Client: The target is a bacterial VRR-NUC domain-containing protein: MPKKKKPLIPLLPEVMDFRLANDERLEKKIQSDIMKYLKSVPYSSFAKIAQGPWSKDGVSDIVGCFYGRSVVMEVKRKTTEPTALQATYLNDNVKARGFSAVVRSVPDAKEVIRRIWFQIRNEI

The starting binder is a nanobody: EVQLVESGGGLVQAGDSLRLSCTASGRISSGADMAWFRQAPGKEREFVSVIDLADGSTDYADSVRGRFSISADSAKNTVYLQMNSLKPEDTAVYYCAVDLFGFLKFKGSEELAQHWGQGTQVTVSS

Modelled complex:
């Protein structure tokens, strides 16, 4: 019998996890378009994180800030989920009072920005 | 910061056309939406139309669909509202709005915009 998939570490409820659009393209293309959107977001600074064989596993694909708040985003395809190490990183950022998300499309990334802005708009 | 200036309002007769302009000062991100809202006397401000500056896609309130057309000239930081077949019920102050983050294409709600113009009066007489 084929092996069961590795059990995933549950995401904390504060981690945003969206599937607002049906984007079936390769993850690399989805990530590129999400970065293009995020570069257009004022009052933010985002970078794509290069993953190498010697770097710490689990660091989110996209790391940055929006109005001084930490924001990390893991990019996945529609049918995939964060690995255990990726989920740990997302959860740790939330525990540190940052914002963490799993995004699978540009509309997902827009929703992340929208929810953060609504939470902070009266403070900024 | 971003400032919006509307122009082109006026008094016209039913059936006439009118074109509104809204020019943004400062840089507007390529991912922003620009929109028109309107407020008739004694009513709440309502969504009219939106354009996504990145891909040019548009949306309209049902009450104006087919009669109004939104367009943008990104080189001039200007959005236009072409209003055809005007009716007395189109009488309102028309406001230009900017959504710096691209939210309005999901929901045409006034709380999603961050910057507003002063408004321009459109009066359509019978």
């Amino acid at each position: 019998m084929p092996k069961k998939k590795k059990p995933l570490i549950p995401l904390l409820p504060e981690v945003m996890d969206f599937r607002l659009a049906n984007d079936e393209r390769l993850e690399k293309k989805i990530q590129s378009d999400i970065m293009k959107y995020l570069k257009s977001v004022p009052y933010s600074s985002f970078a794509k994180i290069a993953q190498g064989p010697w770097s710490k596993d689990g660091v989110s694909d996209i790391v940055g800030c929006f109005y001084g708040r930490s924001v990390v985003m893991e990019v996945k395809r529609k049918t995939t989920e964060p690995t255990a190490l990726q989920a740990t990183y997302l959860n740790d950022n939330v525990k540190a009072r940052g914002f963490s998300a799993v995004v699978r499309s540009v509309p997902d990334a827009k929703e992340v920005i929208r929810r953060i802005w609504f939470q902070i708009r009266n403070e900024i | 910061e971003v400032q919006l200036v509307e122009s082109g309002g006026g008094l016209v007769q039913a059936g006439d056309s009118l074109r509104l302009s809204c020019t943004a000062s400062g840089r507007i991100s390529s991912g922003a939406d620009m929109a028109w809202f309107r407020q008739a006397p004694g009513k709440e401000r309502e969504f009219v139309s939106v354009i996504d500056l990145a891909d040019g896609s548009t949306d309209y309130a049902d009450s104006v669909r087919g009669r109004f057309s939104i367009s943008a000239d990104s080189a001039k930081n200007t959005v236009y509202l072409q209003m055809n077949s005007l009716k007395p019920e189109d009488t309102a102050v028309y406001y230009c709005a900017v959504d710096l983050f691209g939210f309005l294409k999901f929901k045409g709600s006034e709380e999603l915009a961050q910057h507003w113009g002063q408004g321009t009066q459109v009066t359509v007489s019978s």

Where do they meet?

Consultant: The site is mostly helical. It includes the target's hydrophobic Tyr37, Val41, Pro42, Phe66, Ile113, Trp117 and Phe118, along with its charged Lys110, Glu111 and Arg114. The nanobody reaches it mainly through CDR3, its third binding loop. Numbering runs sequentially along each chain rather than following an antibody scheme. All structures and binding effects here are computed, not measured.

Client: The first candidate has F103E and E111I in CDR3. Binder Phe103 rests against target Ile113, Arg114 and Trp117, and binder Glu111 against target Phe118. Which should bind more tightly, this or the start?

Consultant: The start is predicted to, so it remains the working design. The candidate has no reliable placement on the target. A charge beside hydrophobic residues may be costly, but either swap could be responsible.

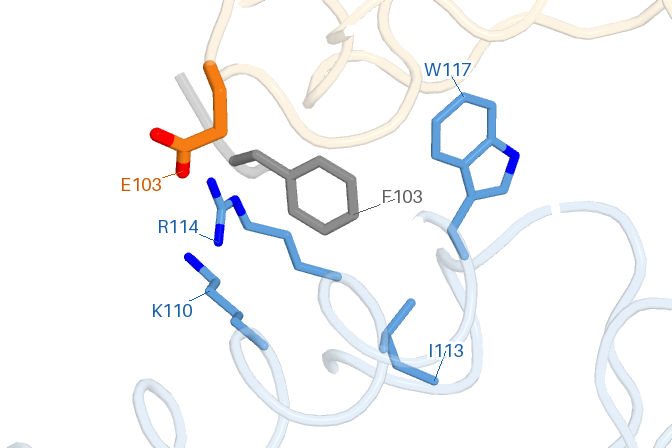
F103E beside target Lys110, Ile113, Arg114 and Trp117, with the old side chain gray, the new one orange and target residues blue. In every panel, a dashed line is a polar contact in that particular model; the text follows the consensus of the predictions, so the two can differ.

Client: Binder Leu100 touches target Pro42. Its neighbor Phe101 sits among target Val41, Pro42, Phe66, Tyr67, Ile113 and Trp117, with a backbone hydrogen bond to Tyr37. Does L100Y with F101V strengthen or weaken the complex?

Consultant: It weakens the modelled complex, and no dependable pose emerges. Valine is probably too short to fill the ring's hydrophobic pocket, though Tyr100 may contribute.

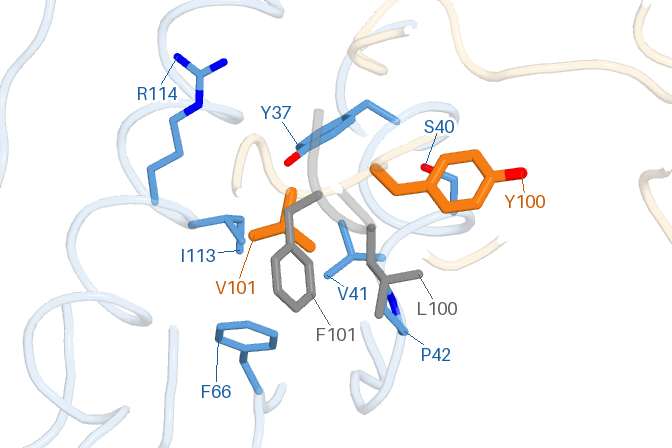
F101V and L100Y near target Tyr37, Val41, Pro42, Phe66 and Ile113.

Client: F101S replaces the same ring, and G102T replaces a glycine that grazes target Lys110. Would you expect the pair to help engagement?

Consultant: No, it should hinder engagement. The new contacts are uncertain, but a small polar serine would plausibly leave the pocket empty, and threonine may restrict a bend that glycine allows.

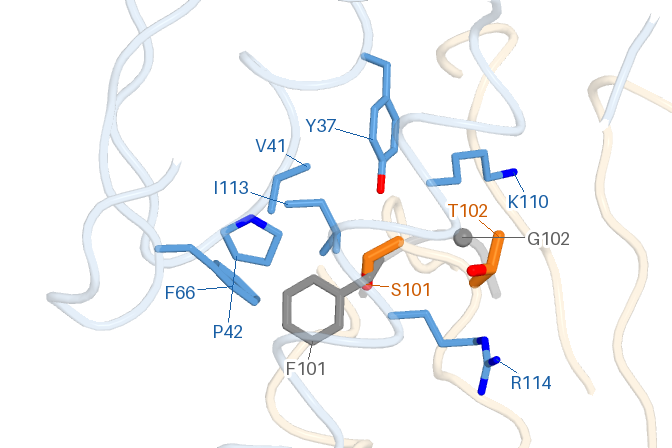
F101S and G102T near target Tyr37, Phe66, Lys110 and Ile113.

Client: In CDR1, binder Ser30 brushes target Ser40. Does S30N, together with F103R at the ring lying on target Ile113, Arg114 and Trp117, compromise recognition?

Consultant: Yes, predicted recognition suffers, with no convincing pose. The arginine might be repelled by target Lys110 and Arg114, although its effect can't be separated from that of S30N.

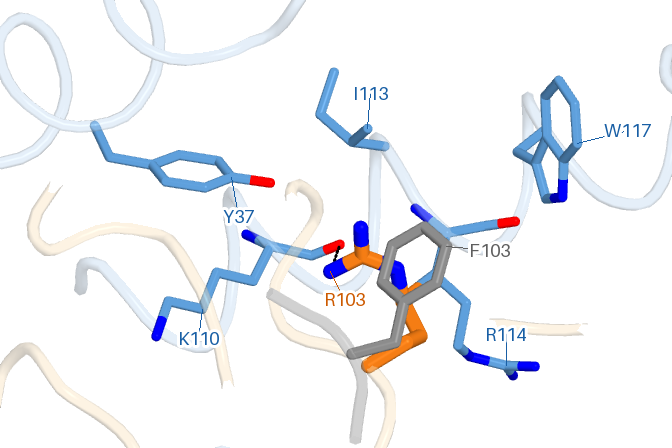
F103R beside target Lys110, Ile113, Arg114 and Trp117.

Client: Binder Ser29 lightly touches target Ser40 and Pro42. Compare S29G plus F103Y with the working design: which binds more tightly?

Consultant: The working design, by prediction. Tyrosine adds only a hydroxyl to Phe103, and glycine may loosen CDR1, but there are no trustworthy contacts to explain the loss.

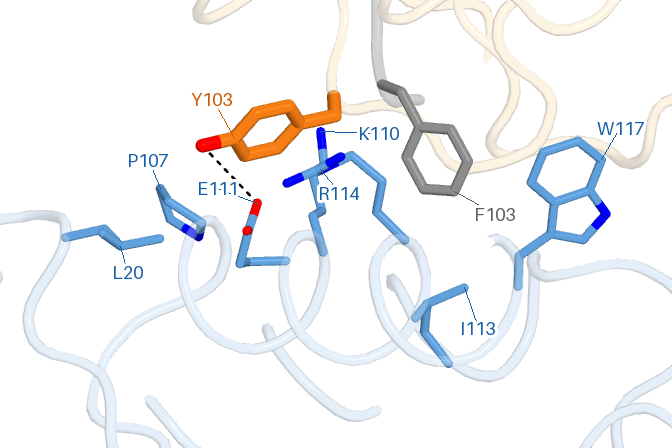
F103Y with target Leu20, Lys110, Ile113, Arg114 and Trp117.

Client: At those same two positions, does S29D with F103W strengthen or weaken the complex?

Consultant: It is expected to weaken it, and the binder's placement is unresolved. Tryptophan may be too bulky against the target helix, or the new charge in CDR1 may be unwelcome.

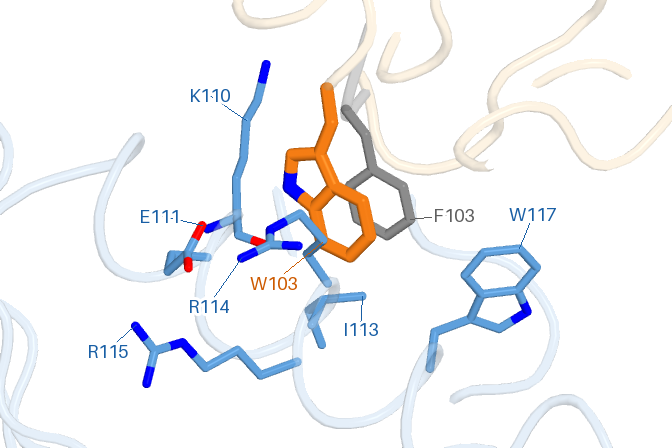
F103W, laid onto the earlier design's pose, near target Lys110, Ile113, Arg114 and Trp117.

Client: F101L and F103M replace both binder rings that touch target Ile113 and Trp117. Should that help engagement?

Consultant: No, it should hinder it, and the pose is again uncertain. Both replacements are hydrophobic, which suggests that at one position or both, shape matters as well.

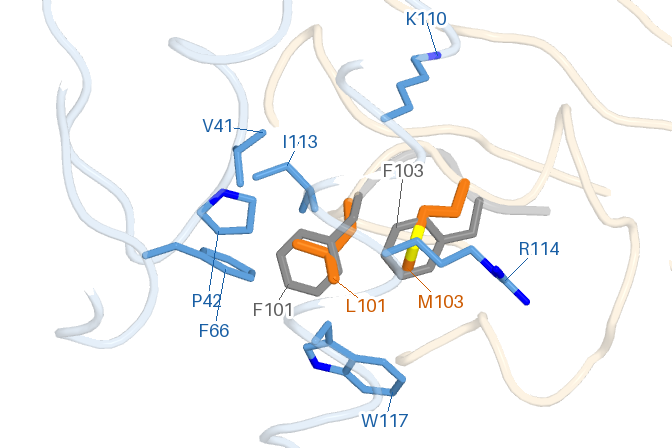
F101L and F103M among target Val41, Phe66, Ile113, Arg114 and Trp117.

Client: Does F103T alone, removing the ring from target Ile113, Arg114 and Trp117, compromise recognition?

Consultant: No, predicted recognition improves, and this becomes the working design. Thr103 lies against only target Arg114, so added contact doesn't explain the gain. A compact side chain may let the loop settle more comfortably. The earlier replacements here are all larger, though each comes with a second swap.

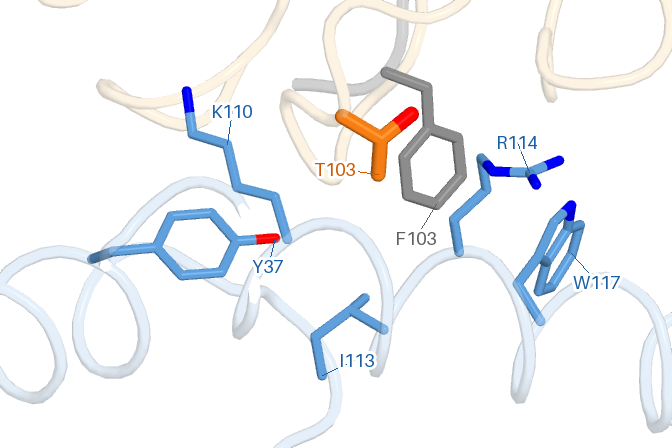
F103T beside target Lys110, Ile113, Arg114 and Trp117.

Client: Binder Leu112 now leans on target Arg114 and Phe118, while Phe101 occupies its pocket. Which binds more tightly, a candidate with F101P and L112V or the working design?

Consultant: The working design, by a wide predicted margin. The candidate has no credible pose. Proline removes the aromatic ring and constrains the backbone, while valine shortens the reach at 112; either could hurt.

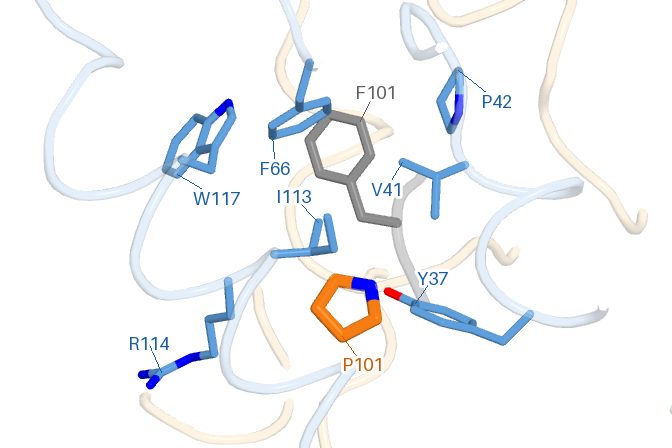
F101P among target Tyr37, Val41, Pro42, Phe66 and Trp117.

Client: Does F101P by itself, at the residue hydrogen-bonded to target Tyr37, strengthen or weaken the complex?

Consultant: It greatly weakens the computed complex, again leaving no clear pose, so this swap suffices for a large loss. Proline probably can't fill the pocket, and it has no backbone NH to donate a hydrogen bond.

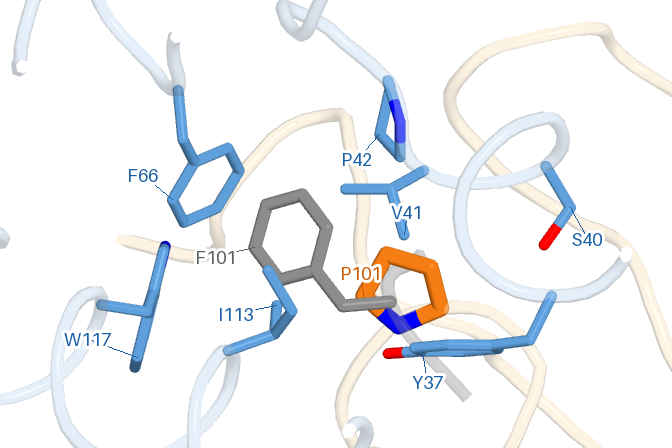
F101P near target Tyr37, Ser40, Phe66, Ile113 and Trp117.

Client: Binder Lys107 has no lasting target contact, and Leu112 meets target Arg114 and Phe118. Would you expect K107H with L112E to help?

Consultant: Yes, it should help, and both swaps are carried forward. His107 hydrogen-bonds to target Glu111 and Arg114 and rests against the latter. Glu112 keeps leucine's contacts and adds a salt bridge to Arg114, while binder Leu100 regains contact with target Pro42. Polar partners likely suit this charged stretch, though neither swap can be credited alone.

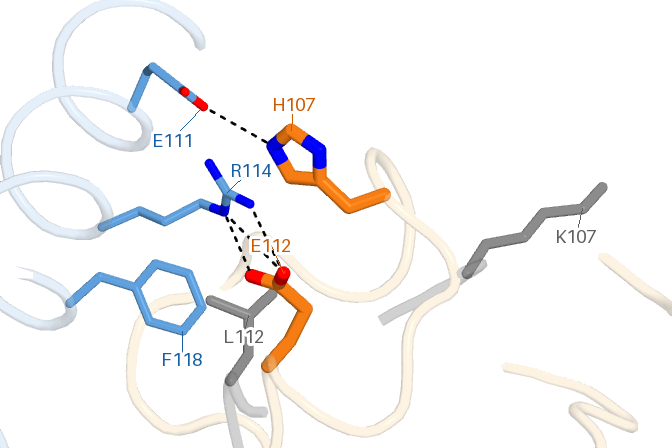
L112E and K107H beside target Glu111, Arg114 and Phe118.

Client: S29V changes the serine skimming target Ser40 and Pro42, and F101Q changes the pocket ring. Do they compromise recognition?

Consultant: Yes, severely in the prediction, with no reliable placement. Glutamine's polar amide is probably a poor substitute in a hydrophobic pocket, although Val29 may share the blame.

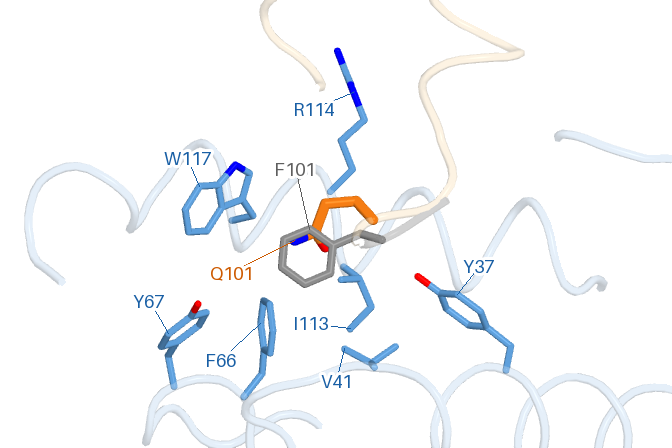
F101Q, laid onto the earlier design's pose, among target Tyr37, Val41, Phe66, Tyr67 and Trp117.

Client: Binder Asp52, in CDR2, forms a salt bridge with target Lys110, as Glu112 does with target Arg114. Does D52Y with E112Y strengthen or weaken the complex?

Consultant: It is predicted to weaken it. Tyr52 finds no steady partner, and Tyr112 touches target Arg114 and Phe118 without pairing charges. Binder Phe101 picks up target Tyr67, but Leu100 and His107 lose their packing against target Pro42 and Arg114, respectively. Giving up two salt bridges is the likely cost.

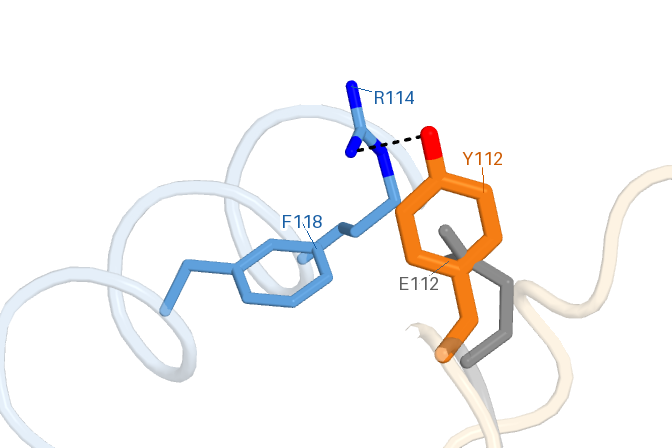
E112Y beside target Arg114 and Phe118.

Client: L100P alters the leucine on target Pro42, and F101Y adds a hydroxyl to the pocket ring. Which binds more tightly, this candidate or the working design?

Consultant: The working design is expected to. Tyr101 preserves the pocket contacts and the backbone bond to target Tyr37, and binder Phe106 gains target Leu20, but Pro100 only grazes Pro42. The loss could reflect that thinner contact, a stiffer loop or the cost of burying a hydroxyl.

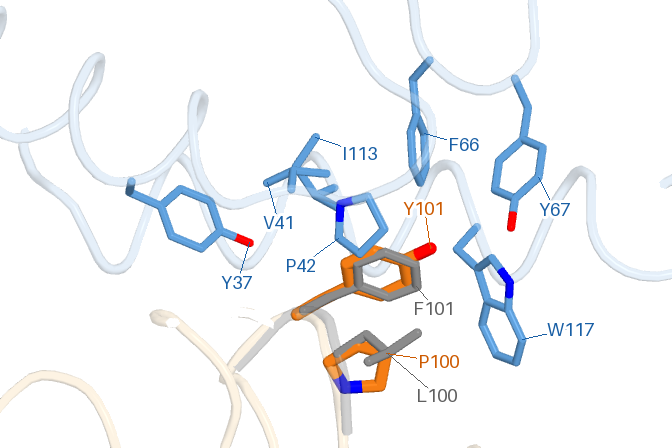
F101Y and L100P near target Tyr37, Pro42, Phe66 and Trp117.

Client: In CDR1, Ser29 and Gly31 both make glancing contact with target Ser40, and Ser29 with Pro42 too. Would you expect S29P with G31Y to help engagement?

Consultant: Yes, it should, and both join the working design. Pro29 sits against target Pro42, and Tyr31 spreads across target Lys36, Tyr37 and Ser40. Together they seem to broaden the interface, turning glancing contacts into close packing. Proline may also steady the loop.

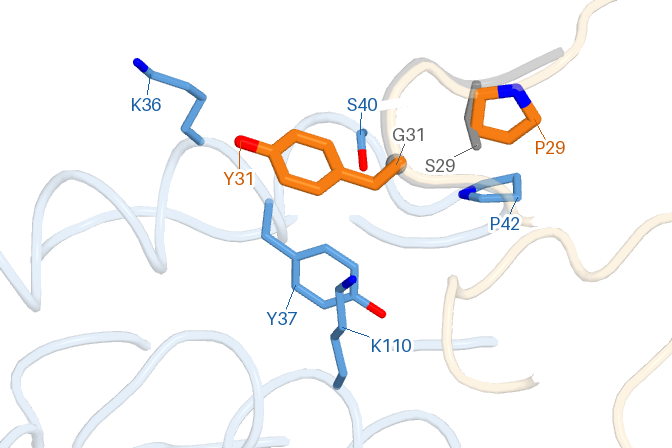
G31Y and S29P beside target Lys36, Tyr37, Ser40 and Pro42.

Client: Binder Glu111 and Glu112 both touch target Phe118, and Glu112 pairs with target Arg114. Do E111V and E112L compromise recognition?

Consultant: Yes, modelled recognition is compromised. Val111 still meets Phe118, but Leu112 keeps only its packing against Arg114. Losing the salt bridge is a plausible cause, consistent with the other candidates that change Glu112, though none changes it alone.

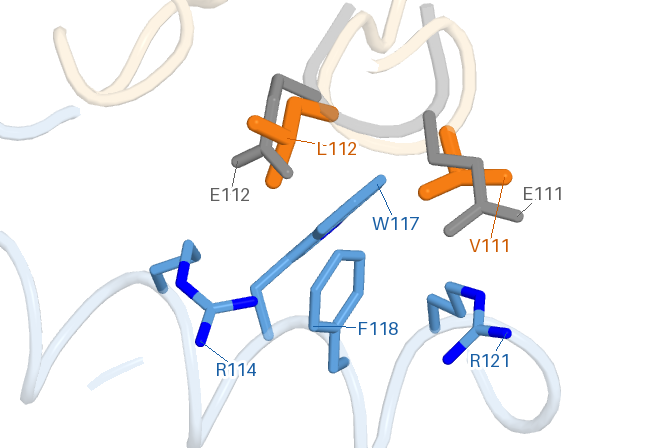
E112L and E111V near target Arg114, Trp117, Phe118 and Arg121.

Client: Neither Phe106 nor Gly108 in the working design's CDR3 holds a steady target contact. Does F106R with G108K strengthen or weaken the complex?

Consultant: It strengthens the predicted complex, so both swaps stay. Arg106 lies against target Leu20 and hydrogen-bonds to its backbone. Lys108 finds no regular partner, and binder Glu112 loses contact with target Phe118. Arginine's long reach and hydrogen-bond donors offer the most visible explanation, but an indirect contribution from Lys108 remains possible.

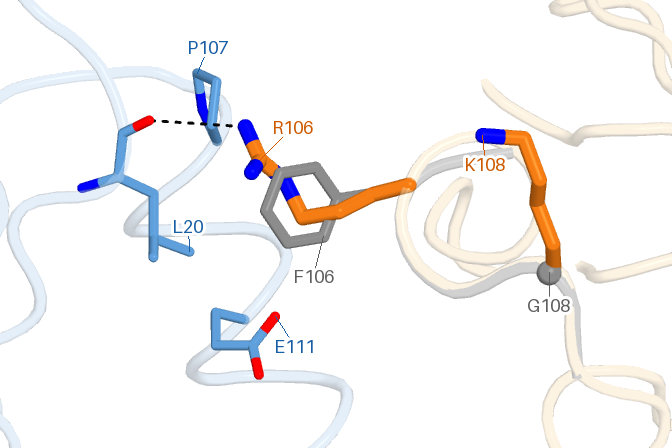
F106R and G108K near target Leu20, Pro107 and Glu111.

Client: Which design comes out best overall?

Consultant: The one carrying S29P, G31Y, F103T, F106R, K107H, G108K and L112E, which is predicted to bind far better than the start. Its sequence is: EVQLVESGGGLVQAGDSLRLSCTASGRIPSYADMAWFRQAPGKEREFVSVIDLADGSTDYADSVRGRFSISADSAKNTVYLQMNSLKPEDTAVYYCAVDLFGTLKRHKSEEEAQHWGQGTQVTVSS

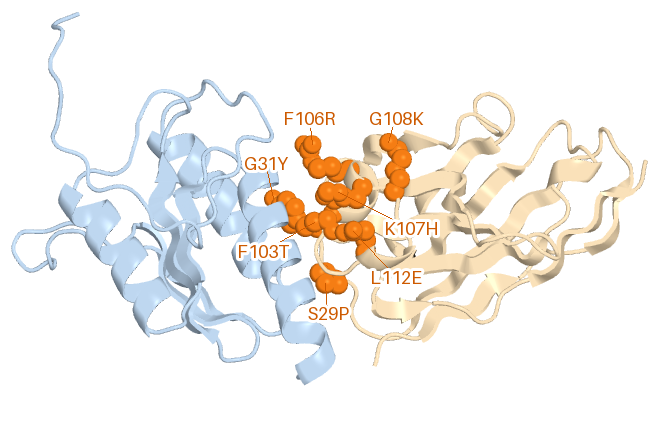
The whole final complex, with the target pale blue, the binder pale orange and side chains that differ from the start as orange spheres.

Client: What does this target want from a binder, then?

Consultant: The predictions favor a hydrophobic anchor with polar partners alongside it. The anchor is binder Phe101, nestled among target Val41, Pro42, Phe66, Ile113 and Trp117, with its backbone bonded to Tyr37. Around it, binder Leu100 and Pro29 cover target Pro42, and Tyr31 lays a broad ring across target Lys36, Tyr37 and Ser40. Binder Gln114 and Glu111 rest on target Trp117 and Phe118, respectively.

Just after the anchor, small residues are favored: Gly102, whose backbone hydrogen-bonds to target Lys110 in the final design, and a compact Thr103. The charged stretch appears to suit complementary side chains, with binder Glu112 pairing with target Arg114 and binder His107 hydrogen-bonding to target Glu111. A long donor, Arg106, reaches the backbone of target Leu20.

The predictions argue most clearly against proline at binder position 101. They also disfavor other nonaromatic residues there, long or bulky replacements at 103, and trading the acids at 52 and 112 for uncharged bulk. Those lessons rest on paired swaps, so they are less certain for any single position.